# Changes to a nanobody against an Erwiniaceae carrier domain-containing protein

The target is a carrier domain-containing protein from Erwiniaceae, possibly one domain of it: MIDIINTFVERNTGHQYNNDLLTMNVYDAGLDSLLLVGLIVELEANSGKILPEDKLEKMISEDFTFGEIINAFSE

The starting nanobody, numbered sequentially along its chain, is: EVQLVESGGGLVQPGGSLRLSCAASGRTDGIKAMGWYRQAPGKGRELVAGILVRRGYAGYADSVKGRFTISRDNAKNTLYLQMNSLRPEDTAVYYCAFVKNVLAWFRPEDVAYWGQGTLVTVSS

The two are predicted to dock like this:
């Protein structure tokens, strides 16, 4: 899953963060709300997991790290 | 039971500016996000800007970033799109949309409410 996220971030921002990504807040990595939602759509499609709406709203409205996003798809 | 009415479209020269408005009436409880879409002749409808109801975080398509600004007036229940440095390729019908699930930004069939659209023509 981290490889999918790194590919998405590089494609949309031009930056390669590699393992540093796990501790970065999403909005600090250069994503805006549209890109974050687009990433979540891709992660749901790739994992087959649909996040509960309350968790989704917290992820887009609060200062989540990419590591925390990955953990949400593992639960 | 939400009605969306766009206004502010028109003919403008390249480099000009327009401000679009989307007035919402009816009950807006349960709305999670809003957005502006556009549809150019012969093309599909594309999301150009969105804003989250909670926290007001905005986002933009690459093609309009730095030129367009989405905003809202909570007291007037109105969504705005300020369009600056307009180009001929910005010519389209612009639609506002309100969604009850933020993922509907990328799933147009799940959009809760659409406006009727307002035409923007950028031409000399």
């Amino acid at each position: 899953m981290i490889d999918i996220i790194n590919t998405f971030v590089e494609r949309n921002t031009g930056h390669q963060y590699n393992n540093d990504l796990l501790t970065m807040n999403v909005y600090d990595a250069g994503l805006d709300s549209l890109l974050l939602v687009g990433l979540i759509v891709e992660l749901e499609a790739n994992s087959g997991k649909i996040l509960p709406e309350d968790k989704l709203e917290k992820m887009i409205s609060e200062d989540f790290t990419f590591g925390e996003i990955i953990n949400a798809f593992s639960e | 039971e939400v009605q969306l009415v766009e206004s502010g479209g028109g003919l403008v020269q390249p480099g000009g500016s327009l401000r679009l408005s989307c007035a919402a009436s009816g009950r807006t409880d349960g709305i999670k996000a809003m957005g502006w879409y556009r549809q150019a002749p012969g093309k599909g409808r594309e999301l150009v800007a969105g804003i989250l109801v909670r926290r007001g975080y905005a986002g933009y398509a690459d093609s309009v970033k730095g030129r367009f600004t989405i905003s809202r007036d909570n007291a007037k229940n109105t969504l705005y799109l300020q369009m600056n440095s307009l180009r001929p390729e910005d010519t389209a019908v612009y639609y506002c949309a309100f969604v009850k699930n933020v993922l509907a930004w990328f799933r147009p069939e799940d959009v809760a409410y659409w406006g009727q659209g307002t035409l923007v023509t950028v031409s000399s």

All structures and binding outcomes here are computed predictions, and none has been measured.

Problem 1. Is L52F predicted to make the starting design, our first template, a better or a worse binder? Solution. A worse one. The binder's Leu52, in CDR2, rests against the target's Ser33 and Ile60. The mutant cannot be placed reliably, so its contacts are unknown, but a rigid aromatic ring may be too bulky for this space.

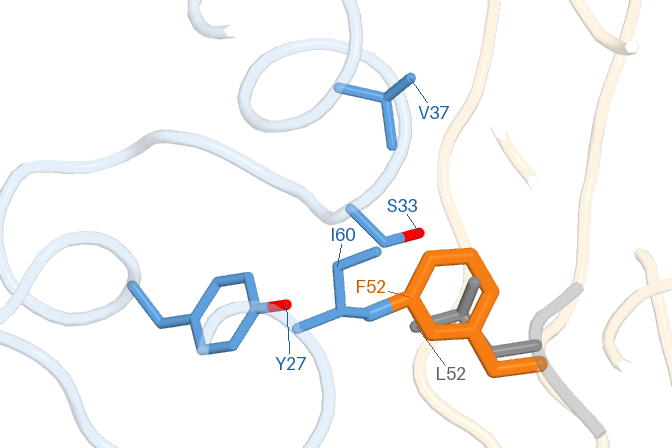
L52F is shown with the target's Tyr27, Ser33, Val37 and Ile60, the old side chain in gray, the new in orange and target residues in blue. Throughout, dashed lines are the polar contacts of just the one model drawn; the text follows the consensus of the predictions, so the two can differ.

Problem 2. Would G50W tighten or loosen the modelled grip on the target? Solution. Loosen it greatly. Gly50 in the binder's CDR2 only grazes the target's Ser33 and Leu34, and no dependable pose emerges with tryptophan. The gap there is probably too small for the largest side chain.

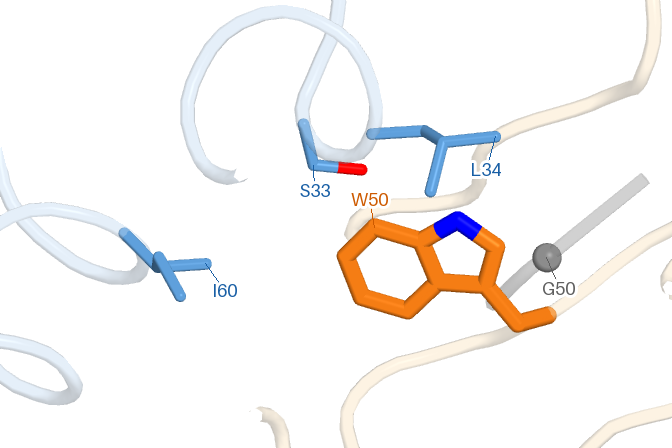
G50W is shown with the target's Ser33, Leu34 and Ile60.

Problem 3. If the binder carried W105F, would its predicted binding get stronger? Solution. No, it would weaken sharply. Trp105 in CDR3 covers Ser33, Leu34 and Val37 on a target helix. The mutant's placement is uncertain. Phenylalanine is still aromatic, which suggests that this patch needs the broader indole ring in particular.

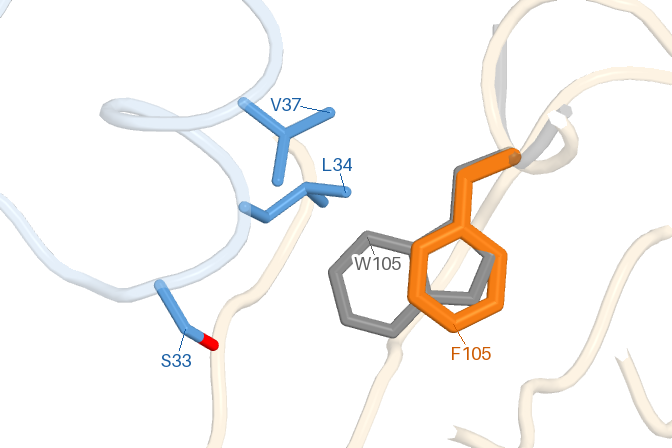
W105F is shown with the target's Ser33, Leu34 and Val37.

Problem 4. Is the G50D mutant expected to bind better or worse than the template? Solution. About the same, and the template stays. Where glycine hardly reached the target, Asp50 hydrogen-bonds to its Ser33, and the binder's Arg54 gains a salt bridge to target Glu62. However, the binder's Tyr57 loses its backbone hydrogen bond to Ser33, and Trp105 loses contact with Ser33 and Val37. A short polar group seems to fit, with gains and losses cancelling.

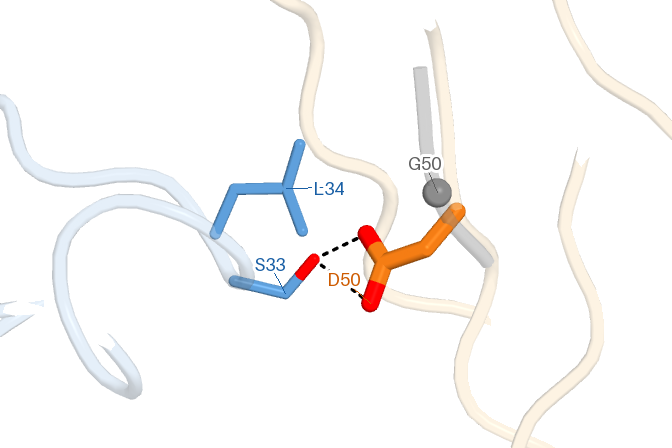
G50D is shown with the target's Ser33 and Leu34.

Problem 5. Does R55Y give a better or a worse binder in the prediction? Solution. A worse binder. Arg55 in CDR2 merely brushes the target's Ser61, and the tyrosine mutant has no trustworthy pose. So light a contact does not explain the drop, though a stiff ring may be awkward to accommodate here.

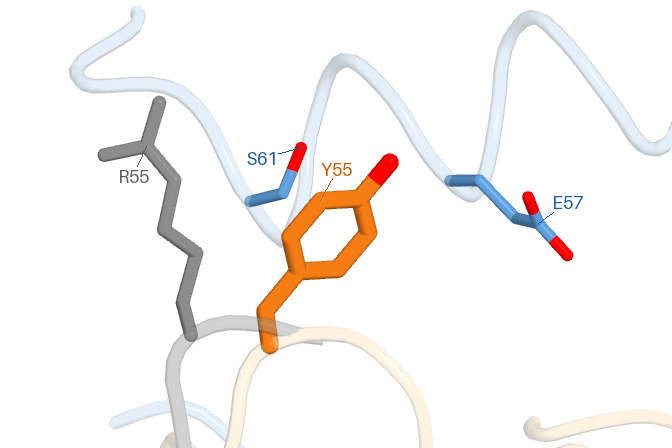
R55Y is shown with the target's Glu57 and Ser61.

Problem 6. Would L103P be expected to tighten or loosen the grip? Solution. Loosen it. Leu103 in CDR3 lies against the target's hydrophobic Val41 and Leu56. The mutant's position is unresolved, but proline has less reach and restricts the backbone, so it could both give up this packing and distort the loop.

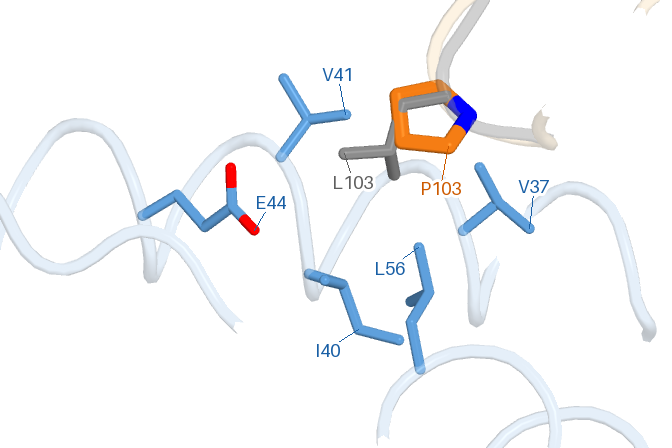
L103P, laid onto the earlier design's pose, is shown with the target's Val37, Ile40, Val41, Glu44 and Leu56.

Problem 7. With L52V, would computed binding get stronger? Solution. No, it would stay about the same, so the change is not kept. Valine retains leucine's contact with the target's Ile60 and drops the one with Ser33. Taken with the phenylalanine result, this suggests that the position tolerates shrinking better than added bulk.

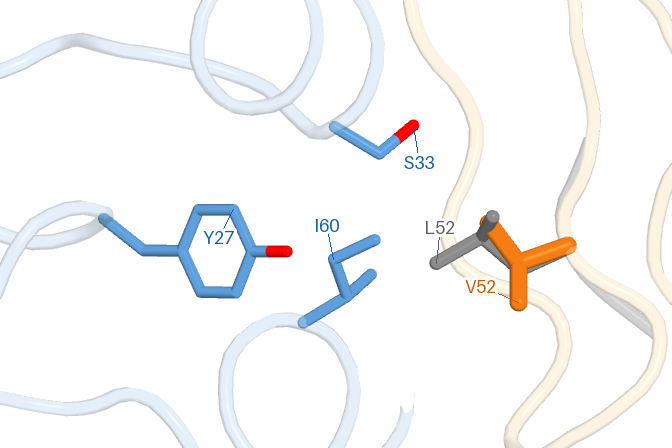
L52V is shown with the target's Tyr27, Ser33 and Ile60.

Problem 8. How does the A58V mutant compare with the template in predicted binding? Solution. Worse; binding drops. Ala58 in CDR2 hydrogen-bonds through its backbone to the target's Ser33, and the mutant yields no reliable complex. A backbone bond needs a close approach, which a branched side chain may obstruct.

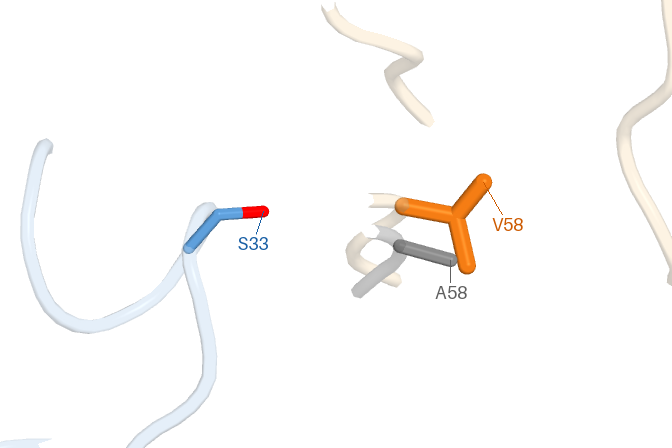
A58V is shown with the target's Ser33.

Problem 9. Should we expect a better or a worse binder from V102W? Solution. A much worse binder. Val102 in CDR3 nestles among the target's Val37, Leu56 and Ile60, a hydrophobic patch spanning two helices. With tryptophan the binding arrangement is uncertain. The likely trouble is size, since valine already reaches all three residues.

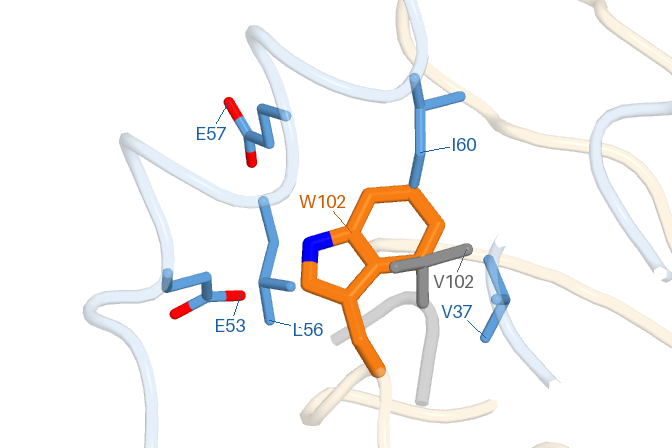
V102W is shown with the target's Val37, Glu53, Leu56, Glu57 and Ile60.

Problem 10. Does A58L tighten or loosen the predicted hold on the target? Solution. It loosens it greatly. Alanine's backbone bond to the target's Ser33 is again at stake, and again the mutant cannot be placed with confidence. Leucine is larger than valine and fares worse, consistent with crowding where the two chains come close.

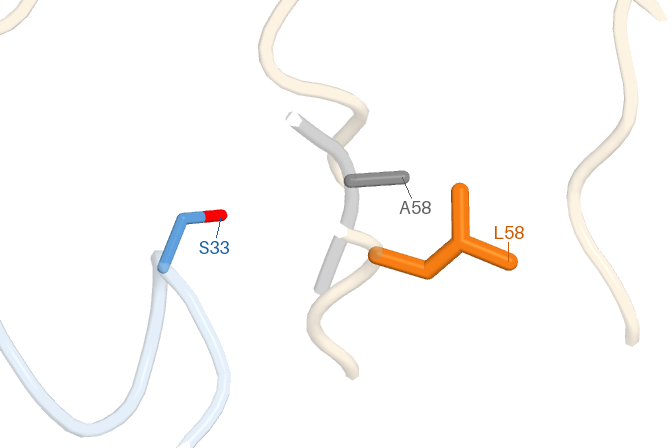
A58L is shown with the target's Ser33.

Problem 11. If the binder carried Y57H, would its modelled binding strengthen? Solution. Yes, and this mutant becomes the template. In CDR2, Tyr57 lies against the target's Tyr27 and Ser61, and its backbone hydrogen-bonds to Ser33. His57 keeps the Tyr27 contact and the hydrogen bond but no longer reaches Ser61. The contacts alone do not explain the gain; perhaps the smaller polar ring sits more comfortably beside Tyr27.

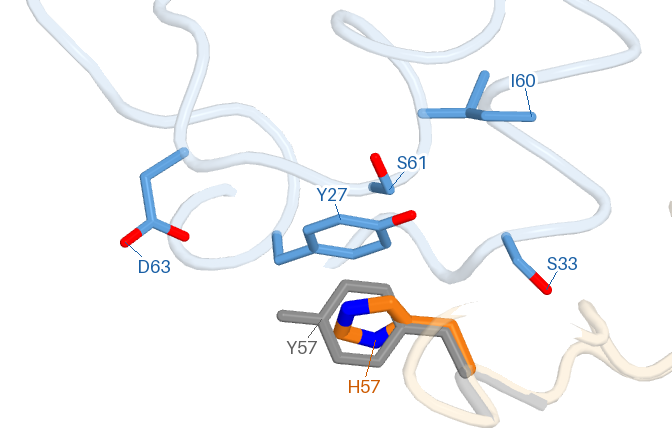
Y57H is shown with the target's Tyr27, Ser33, Ile60, Ser61 and Asp63.

Problem 12. Is the V102I mutant predicted to bind better or worse than the new template? Solution. Worse. Isoleucine keeps valine's contacts with the target's Leu56 and Ile60 but loses Val37. Even one extra carbon seems to unseat the residue, which agrees with the tryptophan result and points to a snug fit for valine.

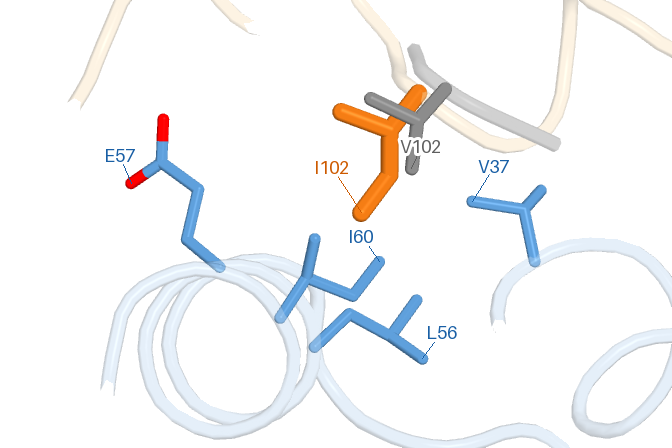
V102I is shown with the target's Val37, Leu56, Glu57 and Ile60.

Problem 13. Does R55E make a better or a worse binder, as computed? Solution. Neither; it stays comparable and is not carried forward. In the current template, Arg55 leans on the target's Ser61 and hydrogen-bonds to its backbone. Glutamate keeps the contact without the bond, and the binder's Arg54 loses touch with Ser61. Neither the bond nor the positive charge appears essential.

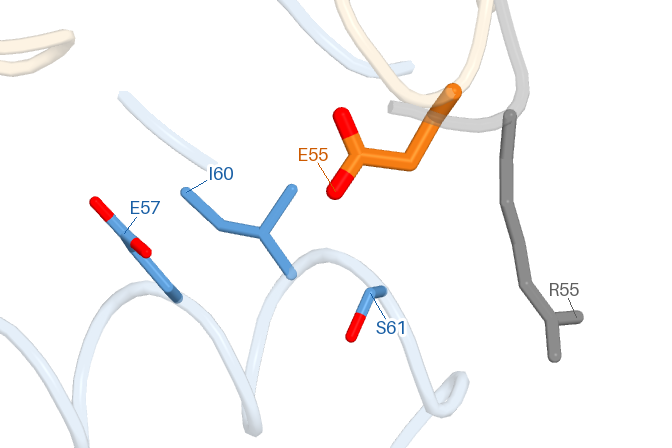
R55E is shown with the target's Glu57, Ile60 and Ser61.

Problem 14. Would R55S tighten or loosen the predicted grip? Solution. Tighten it, so the template now carries Y57H+R55S. Serine gives up arginine's hydrogen bond and packing at the target's Ser61, only skimming that residue and Ile60. Elsewhere, the binder's Asn101 gains contact with target Glu53, while binder Lys32 loses its salt bridge to target Glu57 and Leu52 leaves target Ile60. These shifts do not clearly account for the gain. With tyrosine worse and glutamate neutral, a small side chain may simply let the loop settle better.

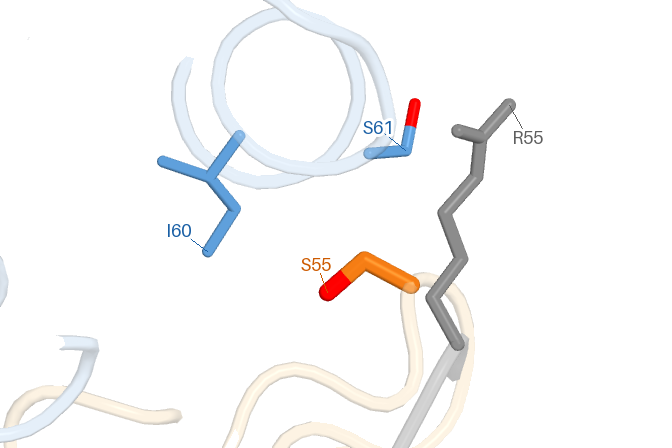
R55S is shown with the target's Ile60 and Ser61.

Problem 15. With L103W, would binding be expected to get stronger? Solution. No, it would weaken a great deal. Leu103 now meets the target's Ile40, Val41 and Leu56. Tryptophan keeps only Leu56 and touches Glu53 instead, while the binder's Phe106 also loses Val41. The ring seems too large for leucine's hydrophobic site. Since proline also does worse, shape probably matters as well as size.

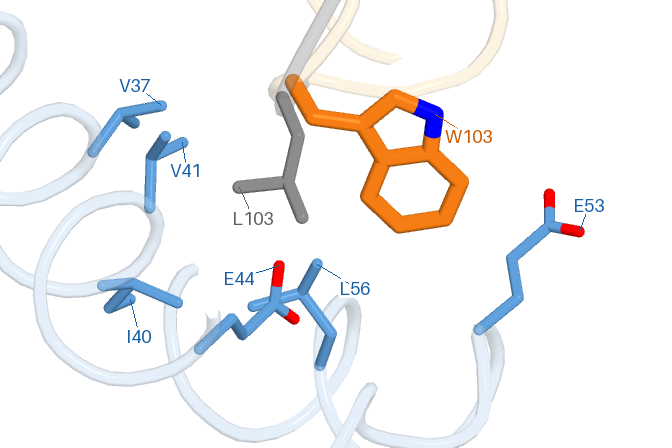
L103W is shown with the target's Val37, Ile40, Val41, Glu44, Glu53 and Leu56.

Problem 16. Does the F106D mutant bind better or worse than the template in the model? Solution. Worse, and the template stands. Phe106 in CDR3 stretches along a target helix, over Leu34, Val37, Gly38 and Val41. Aspartate reaches only Val41. Glycine's lack of a side chain leaves room for a flat ring, whereas a short charged group probably covers this nonpolar surface poorly.

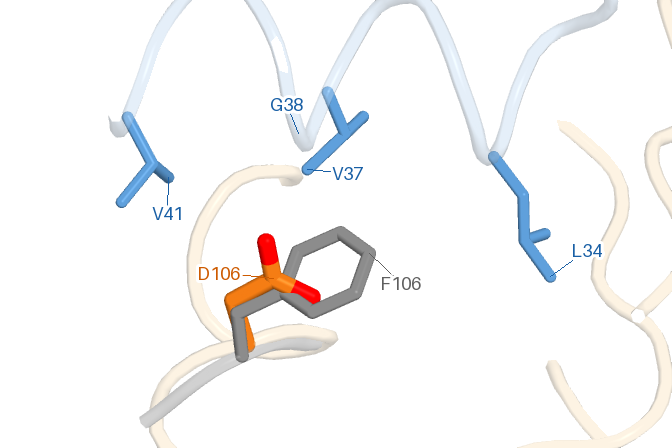
F106D is shown with the target's Leu34, Val37, Gly38 and Val41.

The best design carries Y57H+R55S and is predicted to bind far better than the start, with moderate confidence in its interface. Its sequence is: EVQLVESGGGLVQPGGSLRLSCAASGRTDGIKAMGWYRQAPGKGRELVAGILVRSGHAGYADSVKGRFTISRDNAKNTLYLQMNSLRPEDTAVYYCAFVKNVLAWFRPEDVAYWGQGTLVTVSS

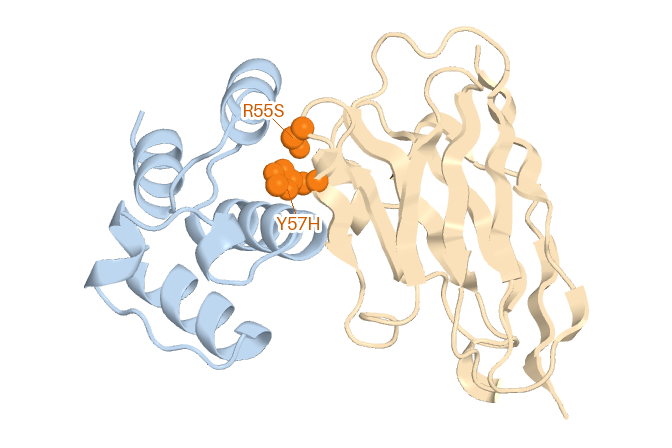
The whole final complex is shown with the target in pale blue, the binder in pale orange and the side chains that differ from the start as orange spheres.

The predictions favor a closely fitted hydrophobic CDR3. The binder's Val102 and Leu103 cover the target's Val37, Ile40, Val41, Leu56 and Ile60, while Trp105 and Phe106 cover the helix face around Leu34 and Val37. Every replacement tried at these four positions lowers predicted binding. The binder's Arg107 adds a salt bridge to target Glu44, though its value is untested.

Around the target's Asp32 and Ser33, the modelled interface relies on backbone hydrogen bonds from binder positions 57 to 60. Here the predictions favor histidine at 57, against target Tyr27, and a small residue such as alanine at 58. They also favor serine at 55, and accept leucine or valine at 52 and glycine or aspartate at 50. They argue against aromatic bulk at 50, 52, 55, 102 and 103, larger side chains at 58 and 102, proline at 103, a smaller ring at 105 and aspartate at 106.